# Shaping a minibinder for dihydrofolate reductase

The target was a bacterial dihydrofolate reductase.

Target sequence: MELIVAITDNYVIGAEGDMPWHLPADLQHFKKITSDHAVAMGRRTWDSIGRPLPNRLNIVITRQTDYEANGATVVHSIEDAAQVAGEEGLFIIGGGEIYRSAINGVSLMHITRIHTTIEGDTFFPKIDETIWKRTDVLHRQADENNTHDLSFEVWARRQ

Starting minibinder: MKDKAYELKDDILYVNLEQYEPGLIDKLANADAKHVVIIDGDKSEEYPYSGFVLLFLAAYKPDN

Predicted starting complex, target first:
């Protein structure tokens, strides 16, 4: 089980129900990493996307016992999401509550770091570098289509 | 709009999934829009222009 997230330098993942950036390079990276795998998300993230992400098993994690998500499998724990995903592998894709619940259980984190500071209301947990180490990084400069510098990072647990 | 993959008119970005091509996300993510109308055959749905609808469009493959 892995997670994928885009965060600013100040750990912002969202503001007022939106992602406060539009970076096609990050969107393409998300597609590449999650293609042919299951994705799991909280109810608010599912509602905000509005449609199932295509060509992937979509899993919604919620405490609501009678929640219906047309096009997704509803489960009530991260453990159940991992079990439903099976051998396909699972990516946790948000939101903030789901990331906080999942981070102690994932084996790898795919982090897009957006090199800016943005005011937001939803944050990713501070990465504890005594537990986690950055094993890979690819820097990408801003261009005409991407207004911020990015780093595509992979983080693994320290042994 | 049947013959176009996308069209920006006023502040509405119209996206026709039947004409959608990989790589359009560069243009769609840089559109000056406040709303997105996703057209899927005879059906359409309107969304706020947001990172979330762009995430769906980035993930979309034309041959579902």
């Amino acid at each position: 089980m892995e997670l994928i997230v885009a965060i600013t330098d100040n750990y912002v993942i969202g503001a007022e129900g939106d992602m406060p950036w539009h970076l096609p390079a990050d969107l393409q990276h998300f597609k590449k990493i999650t293609s042919d795998h299951a994705v799991a998300m909280g109810r608010r993230t599912w509602d905000s996307i509005g449609r199932p992400l295509p060509n992937r098993l979509n899993i919604v994690i919620t405490r609501q016992t009678d929640y219906e998500a047309n096009g997704a499998t509803v489960v009530h724990s991260i453990e159940d999401a991992a079990q439903v995903a099976g051998e396909e592998g699972l990516f946790i894709i948000g939101g903030g509550e789901i990331y906080r619940s999942a981070i102690n259980g994932v084996s790898l984190m795919h982090i897009t770091r957006i090199h800016t500071t943005i005011e937001g209301d939803t944050f990713f947990p501070k990465i504890d570098e005594t537990i986690w180490k950055r094993t890979d990084v690819l820097h990408r400069q801003a261009d005409e289509n991407n207004t911020h510098d990015l780093s595509f990072e992979v983080w693994a647990r320290r042994q | 709009m049947k013959d176009k993959a996308y069209e920006l008119k006023d502040d509405i970005l119209y996206v026709n999934l039947e004409q959608y091509e990989p790589g359009l996300i560069d243009k769609l993510a840089n559109a000056d829009a406040k709303h997105v109308v996703i057209i899927d055959g005879d059906k359409s749905e309107e969304y706020p222009y947001s990172g979330f609808v762009l995430l769906f469009l980035a993930a979309y493959k034309p041959d579902n």

All structures and binding outcomes described here were computational predictions, and none was measured.

## The helices facing the target's Pro24, Leu27 and Pro54

The first mutant combined A29R, F56N and K61L and was predicted to weaken binding greatly relative to the starting design, which remained the template (the best design so far). In the template, Ala29 of helix 1 lay against the target's Pro24, Phe56 of helix 2 against its Arg51 and Pro54, and Lys61, in a loop, hardly reached it. The mutant could not be placed reliably on the target, and no single edit could be blamed.

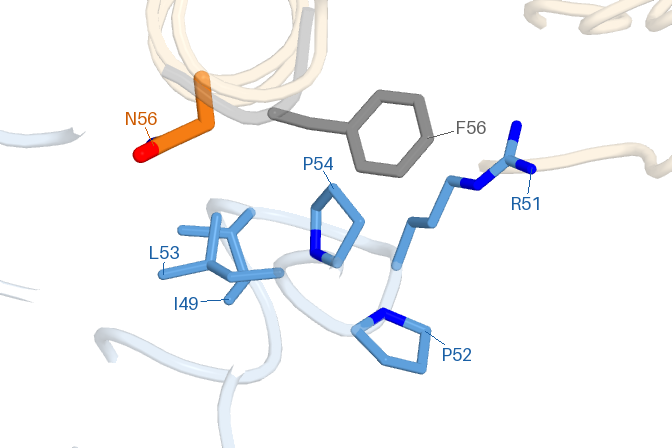
F56N beside the target's Arg51, Pro52 and Pro54, with the old side chain in gray, the new one in orange and target residues in blue. Here and below, any dashes link polar atoms that lie close in one sampled model; the text follows the consensus of the predictions, so the two can differ.

Together, F56L, A59R and Y60L were also predicted to weaken binding greatly. All three original residues sat in helix 2 near the target's Pro54, although Tyr60 only grazed it. Removing aromatic rings and adding a charge may have suited this nonpolar spot poorly, but no dependable complex emerged to show it.

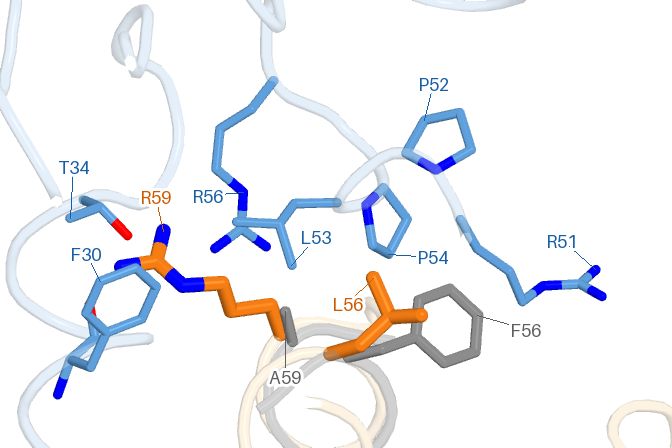
F56L and A59R, overlaid on the template's pose, near the target's Phe30, Pro54 and Arg56.

A29V alone was predicted to weaken binding. Valine's branched side chain may have been harder to fit beside the target's Pro24 than alanine's methyl group, though the mutant's position was too uncertain to confirm this.

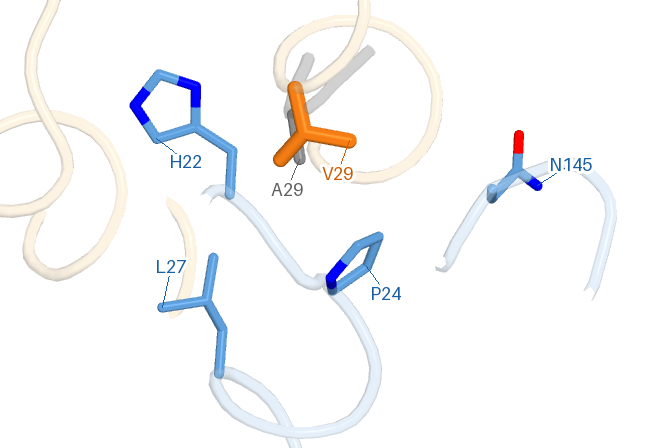
A29V near the target's His22, Pro24 and Asn145.

For I25Q, the prediction was again weaker binding. Ile25, in binder helix 1, had rested on the target's Leu27 and Gln28. A polar amide is plausibly a poorer partner for leucine, but the new contacts could not be established.

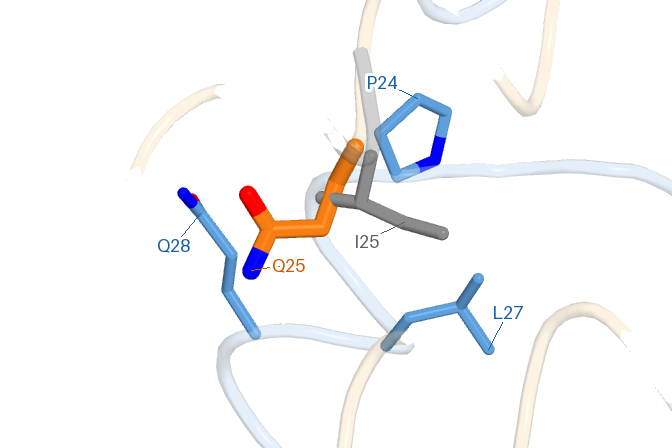
I25Q facing the target's Leu27 and Gln28.

A mutant carrying I25E, G51M and A58R was predicted to weaken binding sharply. The binder's Ile25 and Ala58 had both touched the target's Leu27, and Gly51 had made a backbone hydrogen bond to the target's Asp18. Charges beside a leucine and bulk in place of glycine were both possible causes, with no trustworthy pose to separate them.

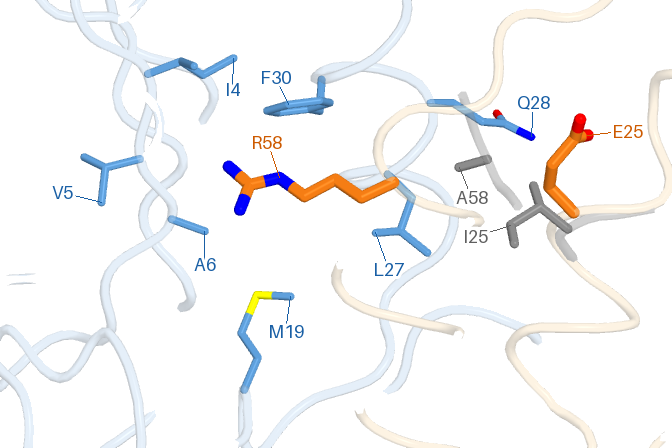
A58R and I25E, overlaid on the template's pose, near the target's Met19, Leu27, Gln28 and Phe30.

A59V was predicted to strengthen binding, and this mutant became the template. Alanine at this helix 2 position had reached only the target's Pro54, whereas valine also met its Phe30, Lys31, Leu53 and Arg56. The two extra methyl groups probably filled a largely nonpolar hollow.

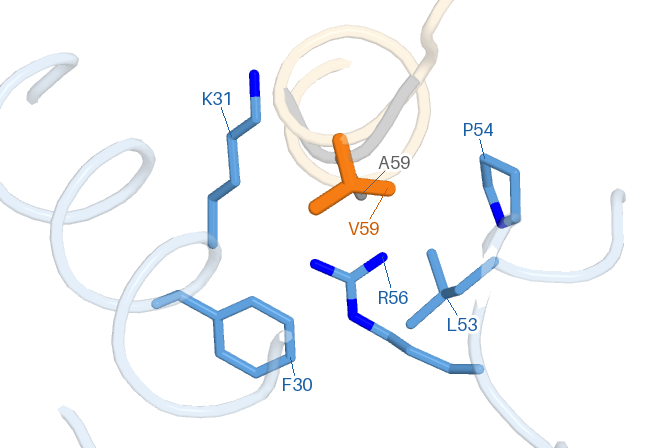
A59V among the target's Phe30, Lys31, Leu53, Pro54 and Arg56.

## Around the target's Met19, His22 and Asn145

On the Val59 template, A29V, E45K and F52Y were jointly predicted to weaken binding. Val29 added contact with the target's His22, and Tyr52, in helix 2, kept phenylalanine's target partners: Asp18, Met19, Ser48 and Ile49. Reversing the charge at position 45, in strand 4, removed a salt bridge to the target's Arg51. The binder's Asp26 also left the target's Pro24, and Asn30 lost its hydrogen bond to the backbone of the target's Asn145. Any of these losses could have contributed.

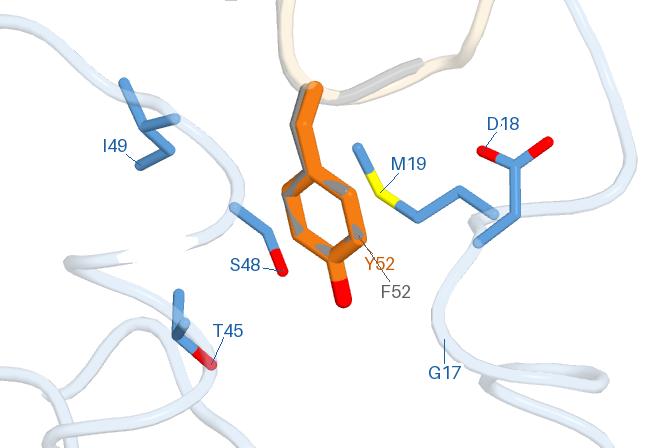
F52Y beside the target's Asp18, Met19, Ser48 and Ile49.

Tried by itself on the same template, A29V was once more predicted to weaken binding. Valine touched the target's His22 as well as Pro24, but the target's Asn145 lost its packing with the binder's Asp26 and its backbone hydrogen bond with Asn30. A local gain apparently came at the expense of neighbors along helix 1.

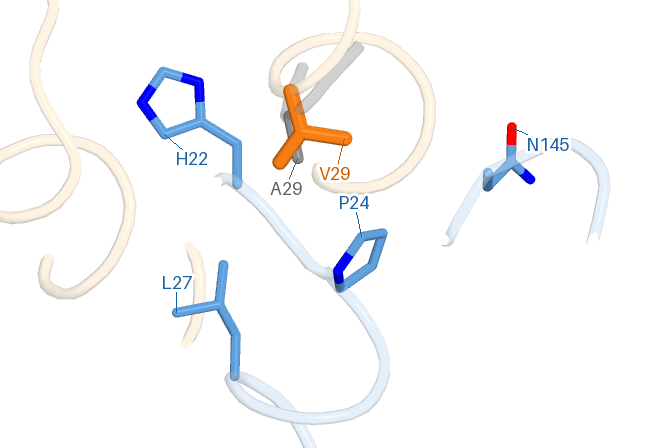
A29V with the target's His22, Pro24, Leu27 and Asn145.

I25N was predicted to weaken binding severely. The binder's Ile25 had packed against the target's Leu27 and Gln28, and the mutant had no well-defined placement. As with glutamine, the likely problem was trading a hydrocarbon side chain for a polar one.

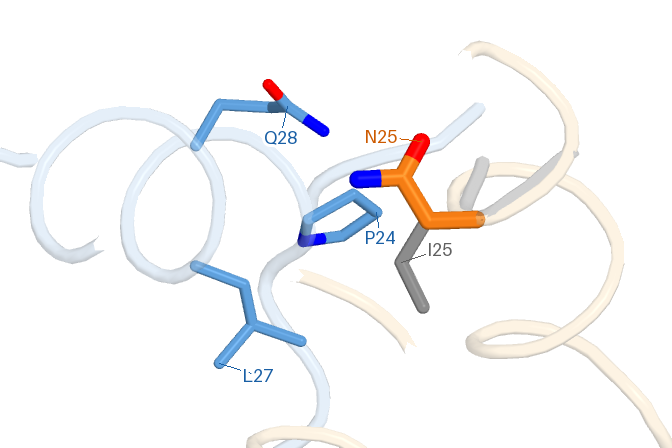
I25N near the target's Pro24, Leu27 and Gln28.

The combination of A29V, F52Y and K61F was predicted to strengthen binding greatly, and all three edits entered the template. Val29 again added the target's His22, and Tyr52 kept the same neighbors. Where Lys61 had only brushed the target, Phe61 made a backbone hydrogen bond to its Lys31, as did the binder's Ala58, while the binder's Phe56 gained the target's Pro52. In helix 1, Asn30 exchanged its bond to the backbone of the target's Asn145 for another hydrogen bond to that residue, and Ile25 and Asp26 parted from the target's Leu27 and Pro24, respectively. The end of helix 2 may have been better seated, but K61F was never tried alone, so the gain belonged to the combination.

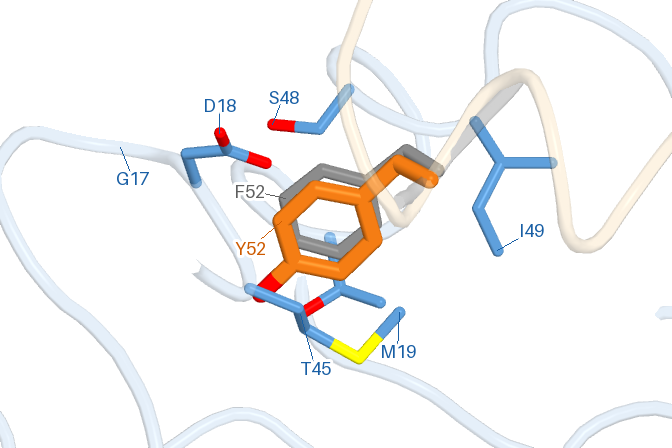
F52Y near the target's Asp18, Met19, Thr45, Ser48 and Ile49.

On this new template, V29E was predicted to weaken binding greatly. Glutamate touched the same target residues as valine, His22 and Pro24, so the contacts did not explain the result. One possibility was the cost of stripping water from a carboxylate pressed against proline.

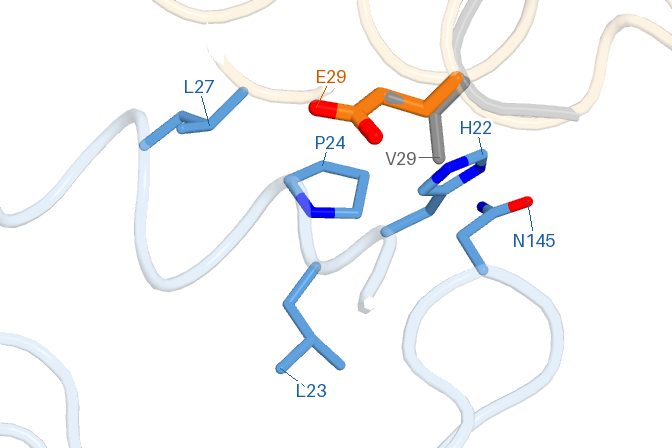
V29E beside the target's His22, Leu23 and Pro24.

## Along helix 2

Introducing S50W, Y52H and A58Y was predicted to weaken binding drastically. The binder's loop residue Ser50 had skimmed the target's Asp18 and His22, Tyr52 had covered the target patch around Met19 and Ile49, and Ala58 had met the target's Leu27 and Lys31. Two large rings replacing small side chains may have caused crowding, and histidine offered less nonpolar surface, but the complex was too uncertain to tell.

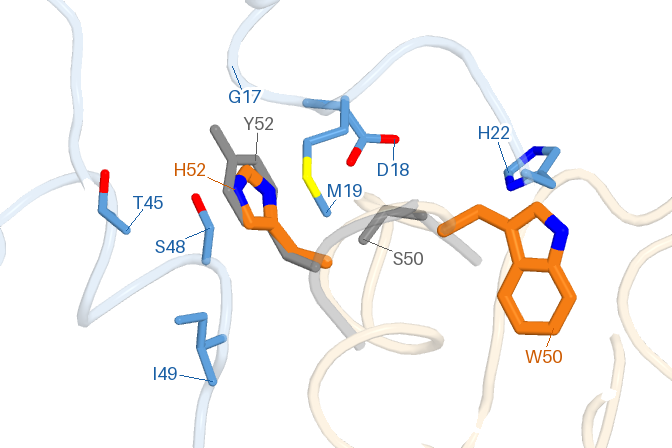
Y52H and S50W near the target's Asp18, Met19, His22 and Ile49.

L55V, too, was predicted to weaken binding greatly. Leucine had spanned the target's Leu27 and Phe30, whereas valine met its Phe30 and Leu53. Farther away, the binder's Tyr47, Tyr49 and Gly51 lost their respective interactions with the target's Arg51, His22 and Asp18, although Val29 gained a backbone hydrogen bond to that histidine. The shorter side chain seemed to change how the whole binder sat.

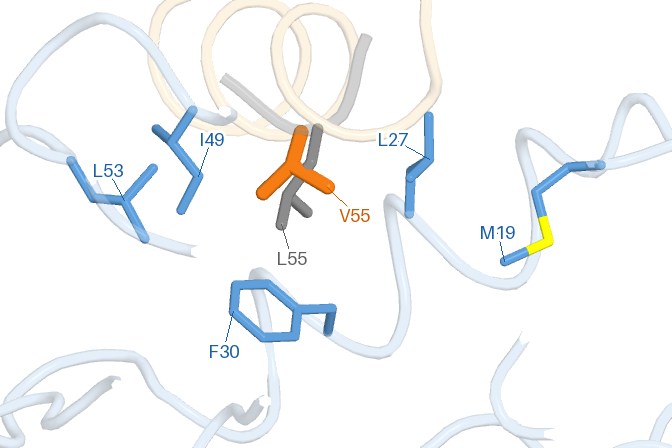
L55V among the target's Leu27, Phe30 and Leu53.

With V59W, predicted binding became much weaker. Tryptophan kept the backbone hydrogen bond to the target's Lys31 and reached its Arg56 but lost its Phe30, and the binder's Phe56 came away from the target's Pro52. Taken with A59V, this suggested a hollow that alanine underfilled and tryptophan could not fit.

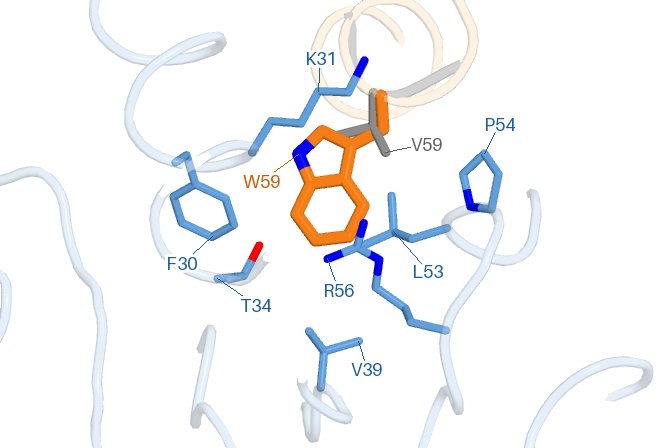
V59W beside the target's Phe30, Lys31, Leu53, Pro54 and Arg56.

The reversion Y52F was predicted to leave binding about the same, so the template kept tyrosine. Both rings lay against the target's Asp18, Met19, Ser48 and Ile49, which suggested that the hydroxyl group added little.

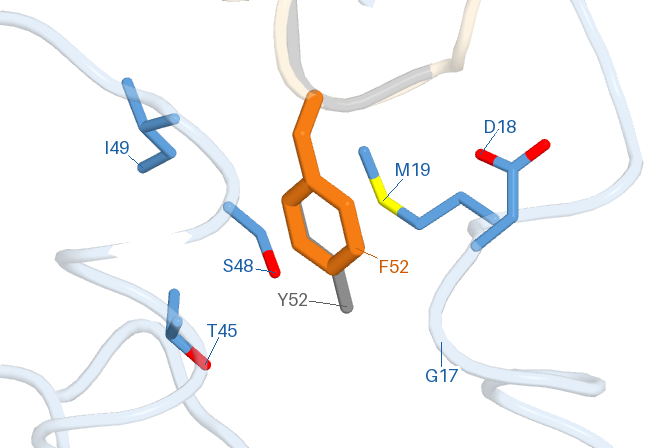
Y52F against the target's Asp18, Met19, Ser48 and Ile49.

## Near the target's Arg51, His22 and Ile49

L17M made no appreciable difference to predicted binding and was not kept. In this binder loop, methionine settled against the target's Arg51, which leucine had scarcely reached, while the binder's Val59 lost its packing with the target's Lys31. The two changes may have offset each other, or both may have been minor.

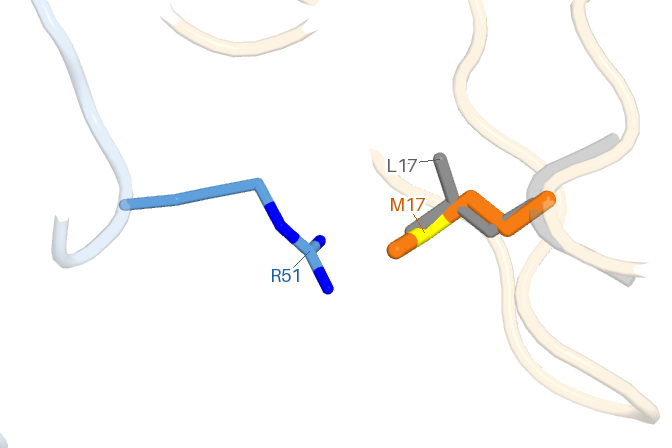
L17M next to the target's Arg51.

Y49A was predicted to weaken binding. The tyrosine, in the loop before binder helix 2, had leaned on the target's His22, and alanine all but lost that contact. A new backbone hydrogen bond from the binder's Gly51 to the same histidine apparently did not make up for the ring.

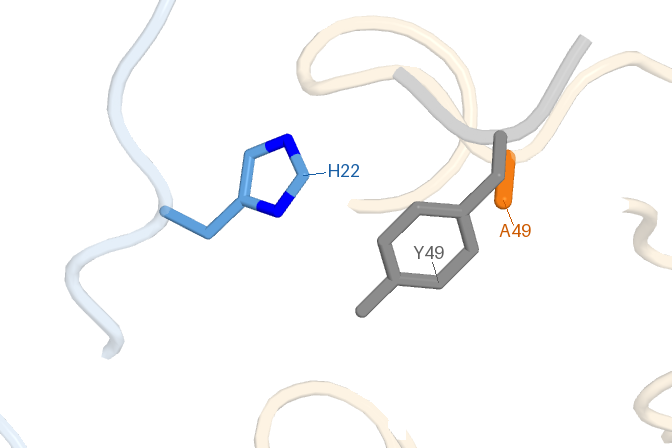
Y49A next to the target's His22.

Weaker binding was also predicted for V29F. Phenylalanine retained the target's His22 and Pro24 and added its Leu23 and Leu27, so lost contacts were not the explanation. The result fitted the earlier signs that binder position 29 accommodated bulk poorly.

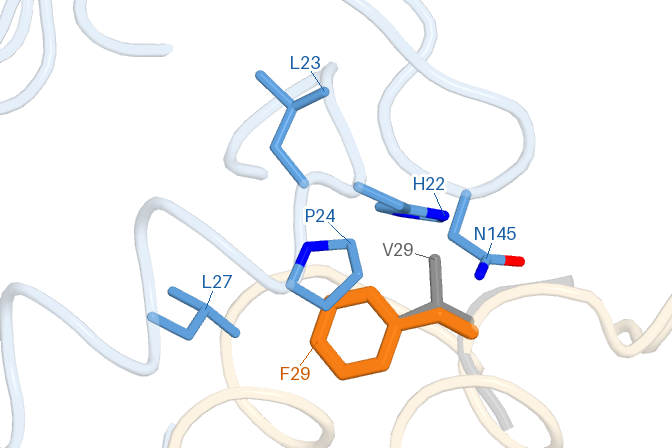
V29F among the target's His22, Leu23, Pro24 and Leu27.

V53L was predicted to strengthen binding and was kept. Both side chains only grazed the target's Ser48 and Ile49, leaving the gain unexplained by contacts. Leucine favors helices more than valine does and may have steadied binder helix 2.

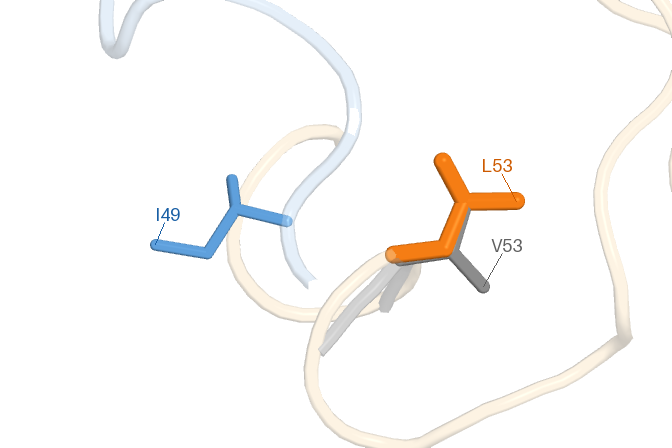
V53L near the target's Ile49.

## The interface as a whole

The best design carried A29V, F52Y, V53L, A59V and K61F. Its interface was modelled with confidence, and it was predicted to bind far more strongly than the starting design.

Final sequence: MKDKAYELKDDILYVNLEQYEPGLIDKLVNADAKHVVIIDGDKSEEYPYSGYLLLFLAVYFPDN

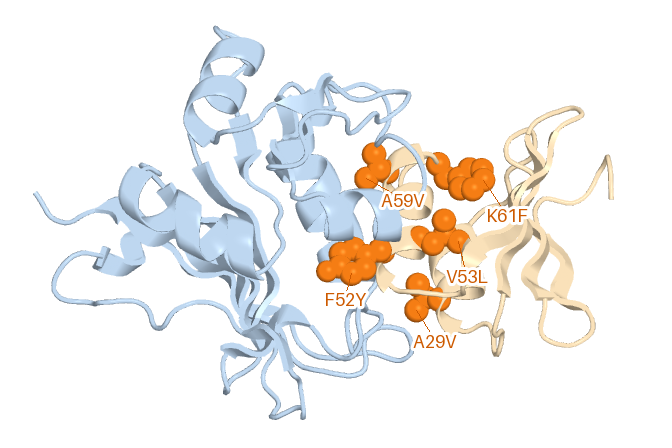
The final complex, with the target in pale blue, the binder in pale orange and the side chains that differ from the start as orange spheres.

The predictions favored a largely nonpolar face on binder helix 2, with side chains sized to their sites: leucine at 55 against the target's Leu27 and Phe30, and valine at 59 between its Phe30 and Pro54. Phenylalanine and tyrosine served about equally at 52, and leucine was preferred to valine at 53. The binder's Gly51, Phe56 and Ala58 also lined this face, although they were changed only alongside other residues.

Around that core, the favored binder had an aromatic ring at 49 for the target's His22 and a small nonpolar residue at 29 for its Pro24, with valine succeeding only in combination. Its polar anchors were Asp26 and Asn30 at the target's Asn145, Asp40 at the target's Arg51, and Asp63 and the backbone of residues 58, 59 and 61 at the target's Lys31. The predictions disfavored polar residues at binder position 25, charge or a large ring at 29, trimming the side chains at 49 or 55, and tryptophan at 59.